Client: The target is a polymerase nucleotidyl transferase domain-containing protein from Leptolyngbyaceae: MDRVIVEATLSKDGAVVLNELPFEPGDTVQITVVKQVCDREPFLSADKPLDWKNANPRYWIREATERIVEKFQPKKLILFGSHATGTATIHSDIDLLVVFETIENKRKRISDIRKLLSDFPIAKDIIVATPEDIEKYSQLLGTVIRPAIQEGRTLYEQR

The starting design is a 66-residue minibinder: NEEEEEEEVLEEIETYYKEFVNVVTFSVLLLIFEGASPSEILKVVQKQLRRFLRFVLEALLEYLAQ

Folding the sequences together gives this model.
């Protein structure tokens, strides 16, 4: 519950001194030390350094939009689920509906999109659809497309 | 051709595995910094593991059914 986050640089001896902590003398504390690395830490993506500001889902939603639009030129990209309804936390999945004029193989198209976003630190649910799919399922109870259309937020639409 | 189809399924699974590793690693690290309990951390790991295993099973079953 009571936590303090401190950034420090180790001395040549590998030591650090923590002063003016908001605890009483004699308190027993647990200290967690995490090495800050730019490019070589296995827990952080080598292609795009992860930092706590980039943990914001809005950053990754924008990044996904830019990559998907550039690579695939979809007709429409819709954010749905908790991020669209305002109930998301930092741990919530990013739910995306990607609309293409035609789709020969939905599994392959989803796989290609996942490959493009495989460095993301936030889980994603990717659904692809055609305008025909949307027309057919947008009002059908029990489909994923219905809530995506009804509650979703358009991130991109081709003119 | 059977070799091309197998390679595609394996590549698909490997891609999902890389996503799984990134998501779990980040989620656990963030939960630790937020002071989450071991129980809360385990729930997140279990959720992501079930999601990954379901994906792998579904991909393999679809391939084998062909």
């Amino acid at each position: 519950m009571d936590r303090v986050i401190v950034e420090a640089t180790l001395s040549k001896d590998g030591a650090v001194v923590l002063n003016e902590l908001p605890f009483e003398p004699g308190d027993t504390v647990q200290i967690t030390v995490v090495k800050q690395v730019c490019d070589r830490e296995p827990f952080l993506s080598a292609d795009k350094p992860l930092d706590w500001k980039n943990a914001n889902p809005r950053y990754w939603i924008r990044e996904a939009t830019e990559r998907i639009v550039e690579k695939f030129q979809p007709k429409k990209l819709i954010l749905f689920g908790s991020h669209a309804t305002g109930t998301a936390t930092i741990h919530s999945d990013i739910d995306l509906l990607v609309v293409f004029e035609t789709i020969e193989n939905k599994r392959k198209r989803i796989s290609d999109i996942r490959k493009l976003l495989s460095d993301f630190p936030i889980a994603k649910d990717i659904i692809v659809a055609t305008p025909e799919d949307i027309e057919k399922y947008s009002q059908l109870l029990g489909t994923v497309i219905r809530p995506a259309i009804q509650e979703g937020r358009t991130l991109y639409e081709q003119r | 051709n059977e070799e091309e189809e197998e390679e595609e399924v394996l590549e698909e699974i490997e891609t999902y595995y890389k996503e799984f590793v990134n998501v779990v690693t980040f989620s656990v690290l963030l939960l630790i910094f937020e002071g989450a309990s071991p129980s809360e951390i385990l729930k997140v790991v279990q959720k992501q593991l079930r999601r990954f295993l379901r994906f792998v099973l579904e991909a393999l079953l679809e391939y084998l059914a062909q």

What is the site like?

Consultant: The binder's first helix runs along the target's basic Arg107, Arg114 and Lys115, then over a largely nonpolar stretch, Pro121 to Ala123, toward His91. Its second helix brings positive charges to the target's Asp93 and Asp125. None of these binders has been made or assayed, so every structure and outcome is a prediction.

Client: What does E8Q/T15I do to the binder?

Consultant: It comes out ahead in the prediction and becomes the running best. Binder Thr15 lay against the target's Lys115; Ile15 also reaches Arg114, plausibly covering the nonpolar stems of both side chains. Gln8 grazes target Lys108, where Glu8 had no lasting contact. Either mutation could be responsible.

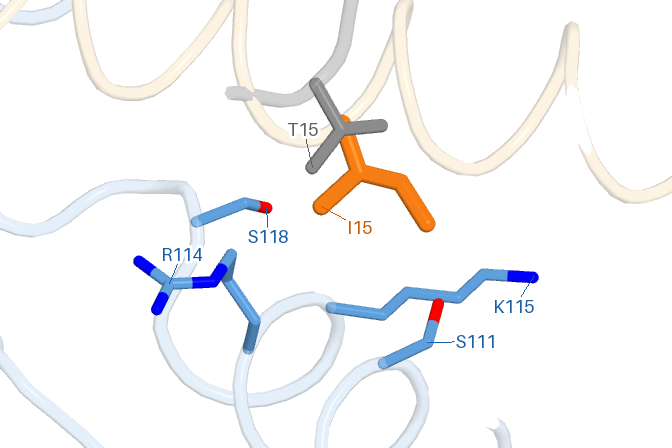
T15I beside target Arg114 and Lys115, with the old side chain gray, the new one orange and target residues blue. Throughout, dashed lines are the polar contacts of just the one model drawn; the discussion ignores those that don't recur across predictions.

Client: And adding L29Q/F55N?

Consultant: The prediction puts this variant ahead, so both mutations carry forward. Binder position 29 trades contact with target Leu44 for a brush with Leu50, and Asn55 skims target Arg114, while Phe55 had no regular partner. Elsewhere, binder Lys18 and Asn22 gain target Asp119, while bonds to Lys124 disappear. The benefit may lie in that rearrangement.

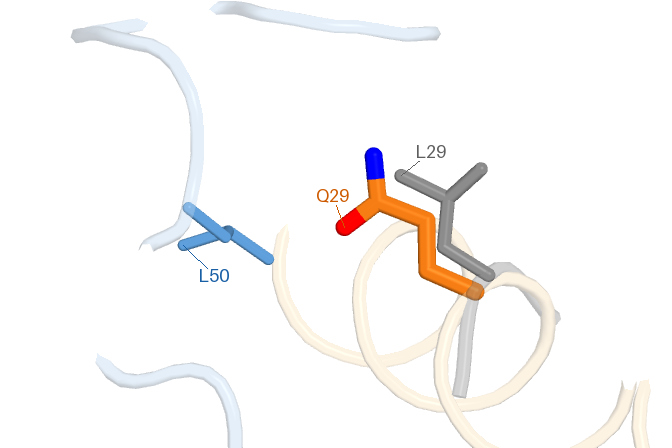
L29Q near target Leu50, with the old binder overlaid on the new pose.

Client: What about V21I/I32L/Q48I?

Consultant: It comes out level in the prediction, and the running best stands. Binder Ile21 meets target Leu44 just as valine did, position 32 stays off the target, and Ile48 gives up only a faint touch on target Ala123.

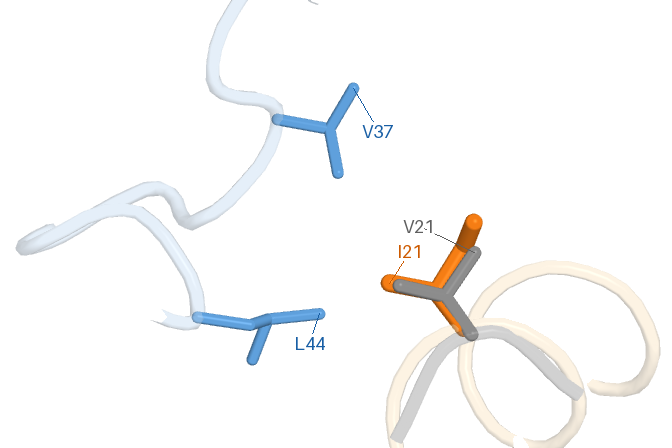
V21I near target Val37 and Leu44, with the old binder overlaid on the new pose.

Client: How does F26V/Q29L fare?

Consultant: It falls behind in the prediction. Binder Phe26 spanned the target's Leu50, Ala55 and Pro121; valine loses Ala55 and, like Leu29, meets Trp52. A smaller side chain may fill this hydrophobic patch less well, though undoing the earlier L29Q could also matter.

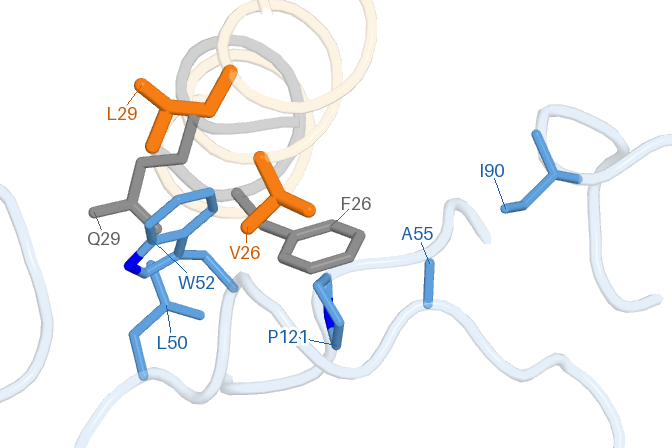
F26V/Q29L among target Leu50, Trp52, Ala55 and Pro121.

Client: And Y16A/F33A/E62D?

Consultant: This variant comes out ahead in the prediction and is the new running best. Binder Ala16 only skims target Arg114, where tyrosine rested. Position 33 exchanges light contacts with target Arg3 and Ile5 for one with Leu50, and Asp62 preserves the salt bridge to target Arg107. Meanwhile binder Phe26 gains target Pro49, and binder Arg51 pairs with Asp125. Shedding peripheral bulk may let the binder seat better.

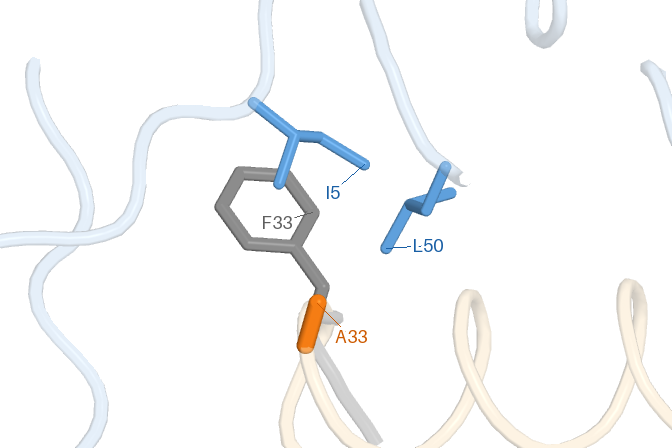
F33A near target Ile5 and Leu50, with the old binder overlaid on the new pose.

Client: What happens with N1S/K18A/V23A?

Consultant: The prediction leaves it far behind. Binder Val23 nestled against the target's Ile122 and Ala123, whereas alanine only grazes that loop. Ala18 loosens contact with target Ser118, and position 1 remains clear of the interface. Binder Asn22 also loses its hydrogen bonds to target Asp47, suggesting the disturbance spreads.

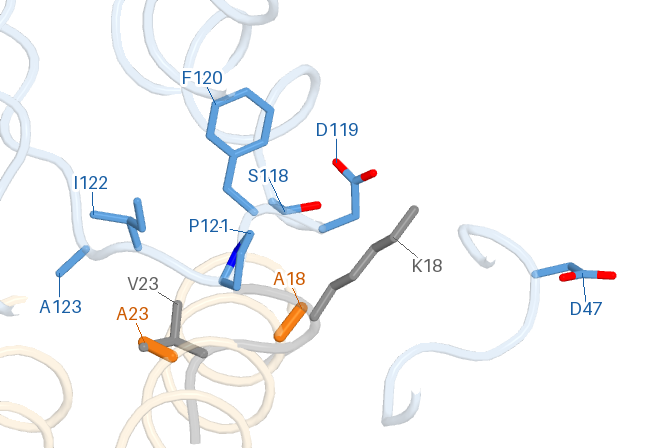
V23A and K18A beside target Asp47 and the stretch from Ser118 to Ala123.

Client: And V23A/F26G?

Consultant: It comes out behind in the prediction. Binder Ala23 keeps target Ala123 but loses Ile122. Phe26 lay among the target's Pro49, Leu50, Asn54, Ala55 and Pro121; glycine retains just a trace of Pro121. Glycine also tends to destabilize helices, which may add to the cost.

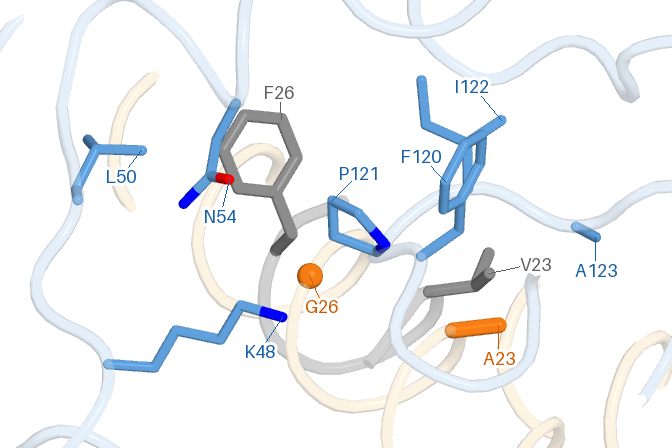
F26G and V23A near target Leu50, Asn54, Pro121 and Ala123.

Client: How about E12D/I15F/E19Q?

Consultant: That variant trails far behind in the prediction. Binder Asp12 switches its salt bridge from target Arg107 to Lys115, and Phe15 leaves target Arg114 for Ser118 while keeping Lys115. Neutral Gln19 hydrogen-bonds to target Lys124 but cannot replace glutamate's charge pairing with Arg114. Losing hold of both arginines is a plausible cause.

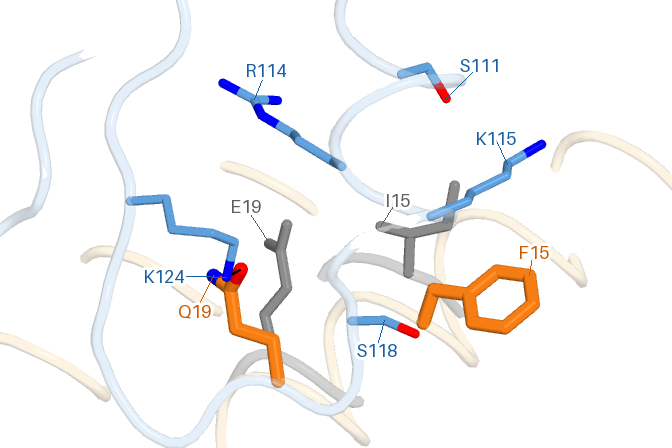
I15F and E19Q beside target Arg114, Lys115, Ser118 and Lys124.

Client: What of V23A/S39D?

Consultant: In the prediction, it lands far behind. Binder position 39 touches the target with neither side chain, while Ala23 swaps valine's close fit for glancing contacts with target Phe120, Pro121 and Ala123. That points toward V23A, although Asp39 could act indirectly.

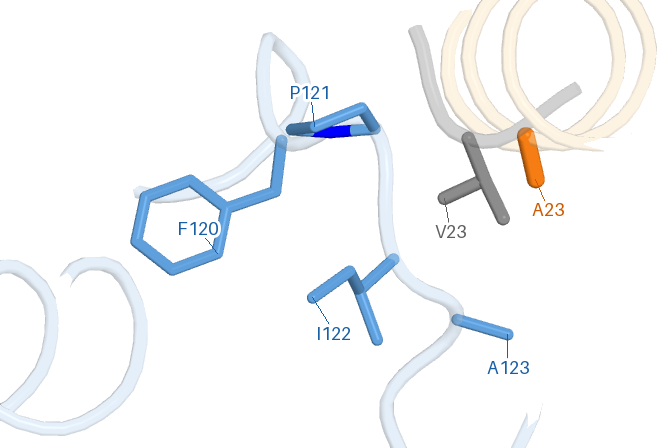
V23A against target Phe120, Pro121, Ile122 and Ala123.

Client: And K18A/I32L/K47R?

Consultant: It ends up behind in the prediction. Binder Arg47 keeps lysine's salt bridge to target Asp93, and position 32 remains out of contact. Ala18 scarcely reaches target Ser118, and binder Asn22 loses its hydrogen bonds to target Asp47. Lys18 may help steady that region.

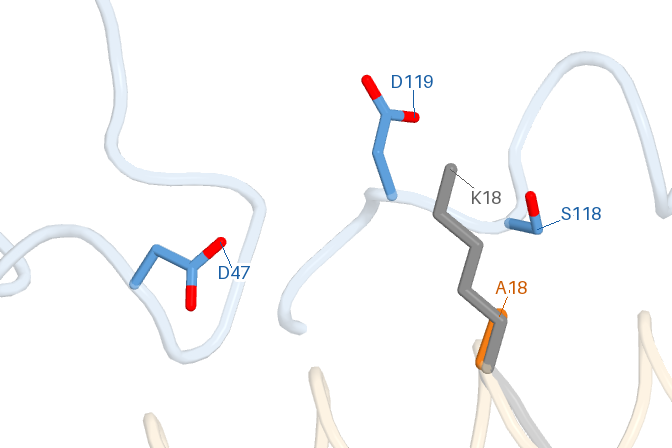
K18A near target Asp47, Ser118 and Asp119.

Client: What does L10I/V23A give?

Consultant: A variant that comes out behind in the prediction. Binder position 10 makes no lasting target contact either way, and Ala23 holds target Ala123 without Ile122. With such a conservative companion mutation, the missing valine is the likelier cause.

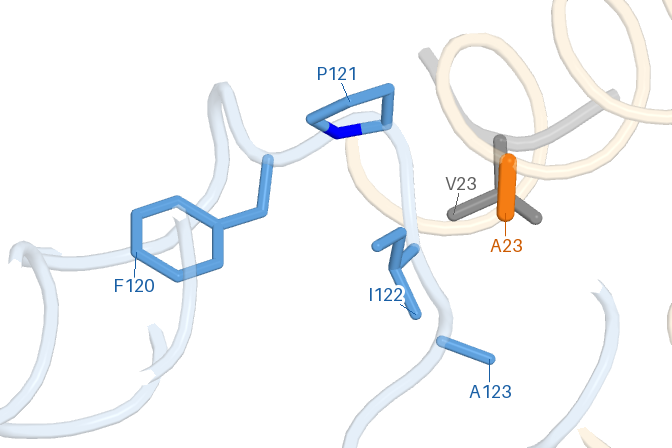
V23A beside the target loop from Phe120 to Ala123.

Client: And E12A/R51Q/E58K?

Consultant: The prediction places it far behind. All three binder positions disengage: Glu12's salt bridge and Glu58's backbone hydrogen bond to target Arg107 vanish, as do Arg51's bridges to target Asp93 and Asp125. Charge matching probably matters, but the individual costs cannot be separated.

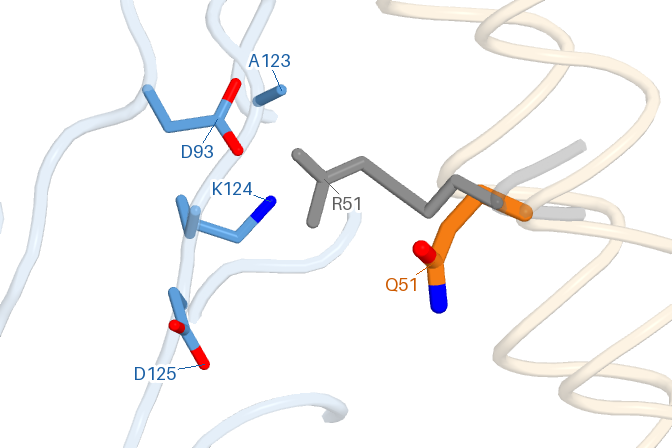
R51Q near target Asp93, Lys124 and Asp125.

Client: How does V23A/F26Q/L30V do?

Consultant: It drops far behind in the prediction. Binder Ala23 only brushes the target loop, and polar Gln26 keeps Pro121 alone of the ring's partners. Leu30 reached the target's Ile5, Leu50, Ile90 and His91; the shorter valine reaches just His91. Together they appear to hollow out the hydrophobic center of the interface.

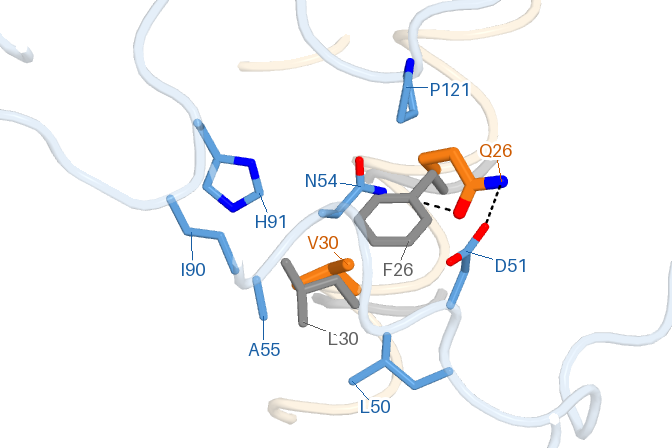
F26Q and L30V among target Leu50, Ala55, Ile90, His91 and Pro121.

Client: And V23A/K47R?

Consultant: This pair comes out far behind in the prediction. Binder Arg47 retains target Asp93 and adds a hydrogen bond to the backbone of His91, but Ala23 again loses valine's fit against target Ile122 and Ala123. The extra bond seems not to compensate.

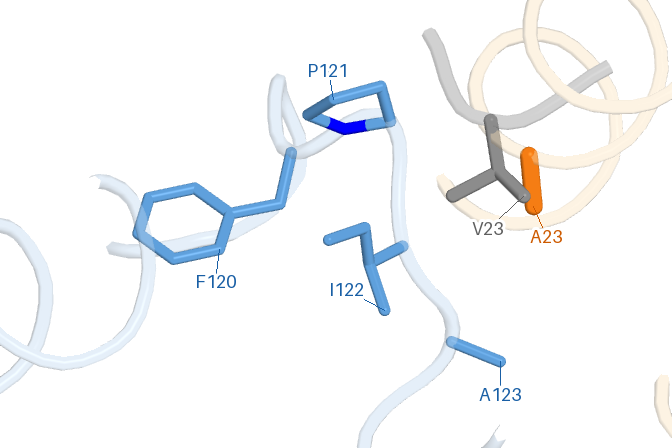
V23A next to target Phe120, Pro121, Ile122 and Ala123.

Client: What about Q8R/E19D?

Consultant: Far behind is where the prediction puts it. Binder Arg8 loses glutamine's contact with target Lys108, perhaps through charge repulsion. Asp19 stays acidic but pairs with target Lys124, abandoning Arg114 and Ser118. Glutamate's length may therefore matter alongside its charge.

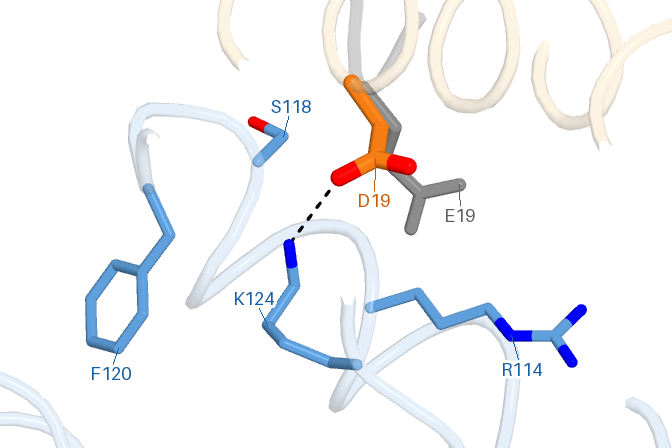
E19D among target Arg114, Ser118 and Lys124.

Client: And E19K/T25S?

Consultant: It comes out far behind in the prediction, with no reliable bound arrangement from which to read new contacts. Binder Glu19 paired with target Arg114, so lysine there could be repelled. Thr25 lay along target Leu44 to Ala46, hydrogen-bonding to the backbone, and serine lacks its methyl group.

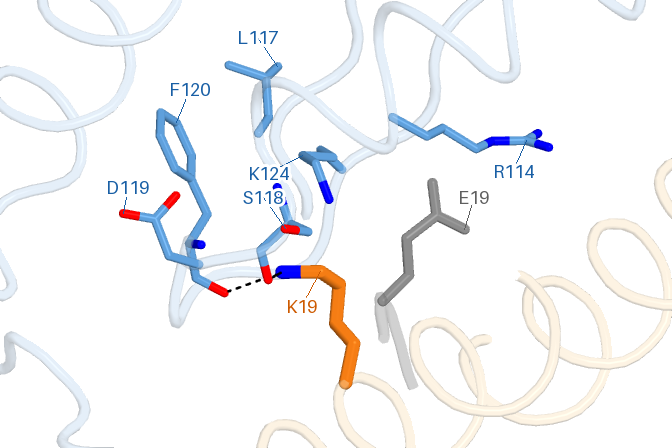
E19K near target Arg114, Ser118 and Lys124.

Client: Which design is best overall?

Consultant: The one carrying E8Q/T15I/Y16A/L29Q/F33A/F55N/E62D. It comes out far ahead of the start in the prediction, with a confidently modelled interface: NEEEEEEQVLEEIEIAYKEFVNVVTFSVQLLIAEGASPSEILKVVQKQLRRFLRNVLEALLDYLAQ

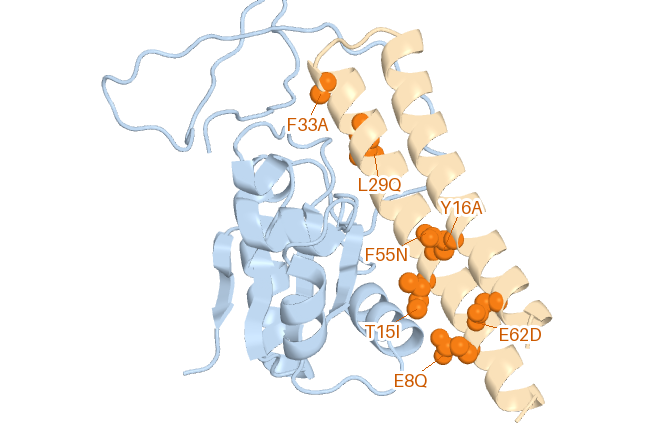
The final complex, with the target pale blue, the binder pale orange and side chains that differ from the start as orange spheres.

Client: So what does this target want from a binder?

Consultant: The predictions favor a well-filled hydrophobic center flanked by matched charges, though no mutation appears alone, so each assignment is an inference. The center uses binder Val23 against target Ile122 and Ala123, an aromatic Phe26 between target Leu50 and Pro121, and a long aliphatic Leu30 reaching target Ile90. Beside them, binder Asn22 and Thr25 hydrogen-bond to the target's Ala46–Asp47 loop, while binder Lys18 rests against target Ser118.

Along the target's basic helix, the favored binder has Glu19 for Arg114, Glu11 for Lys115, Glu12 and Asp62 for Arg107, and nonpolar Ile15 across the stems of Arg114 and Lys115. Binder Lys47 and Arg51 answer the target's acidic Asp93 and Asp125. Large rings appear dispensable at binder positions 16, 33 and 55.

The predictions argue against shrinking binder positions 23, 26 or 30, against shortening, neutralizing or reversing the charge of Glu19, and against stripping the charges that face the target's Arg107, Asp93 and Asp125.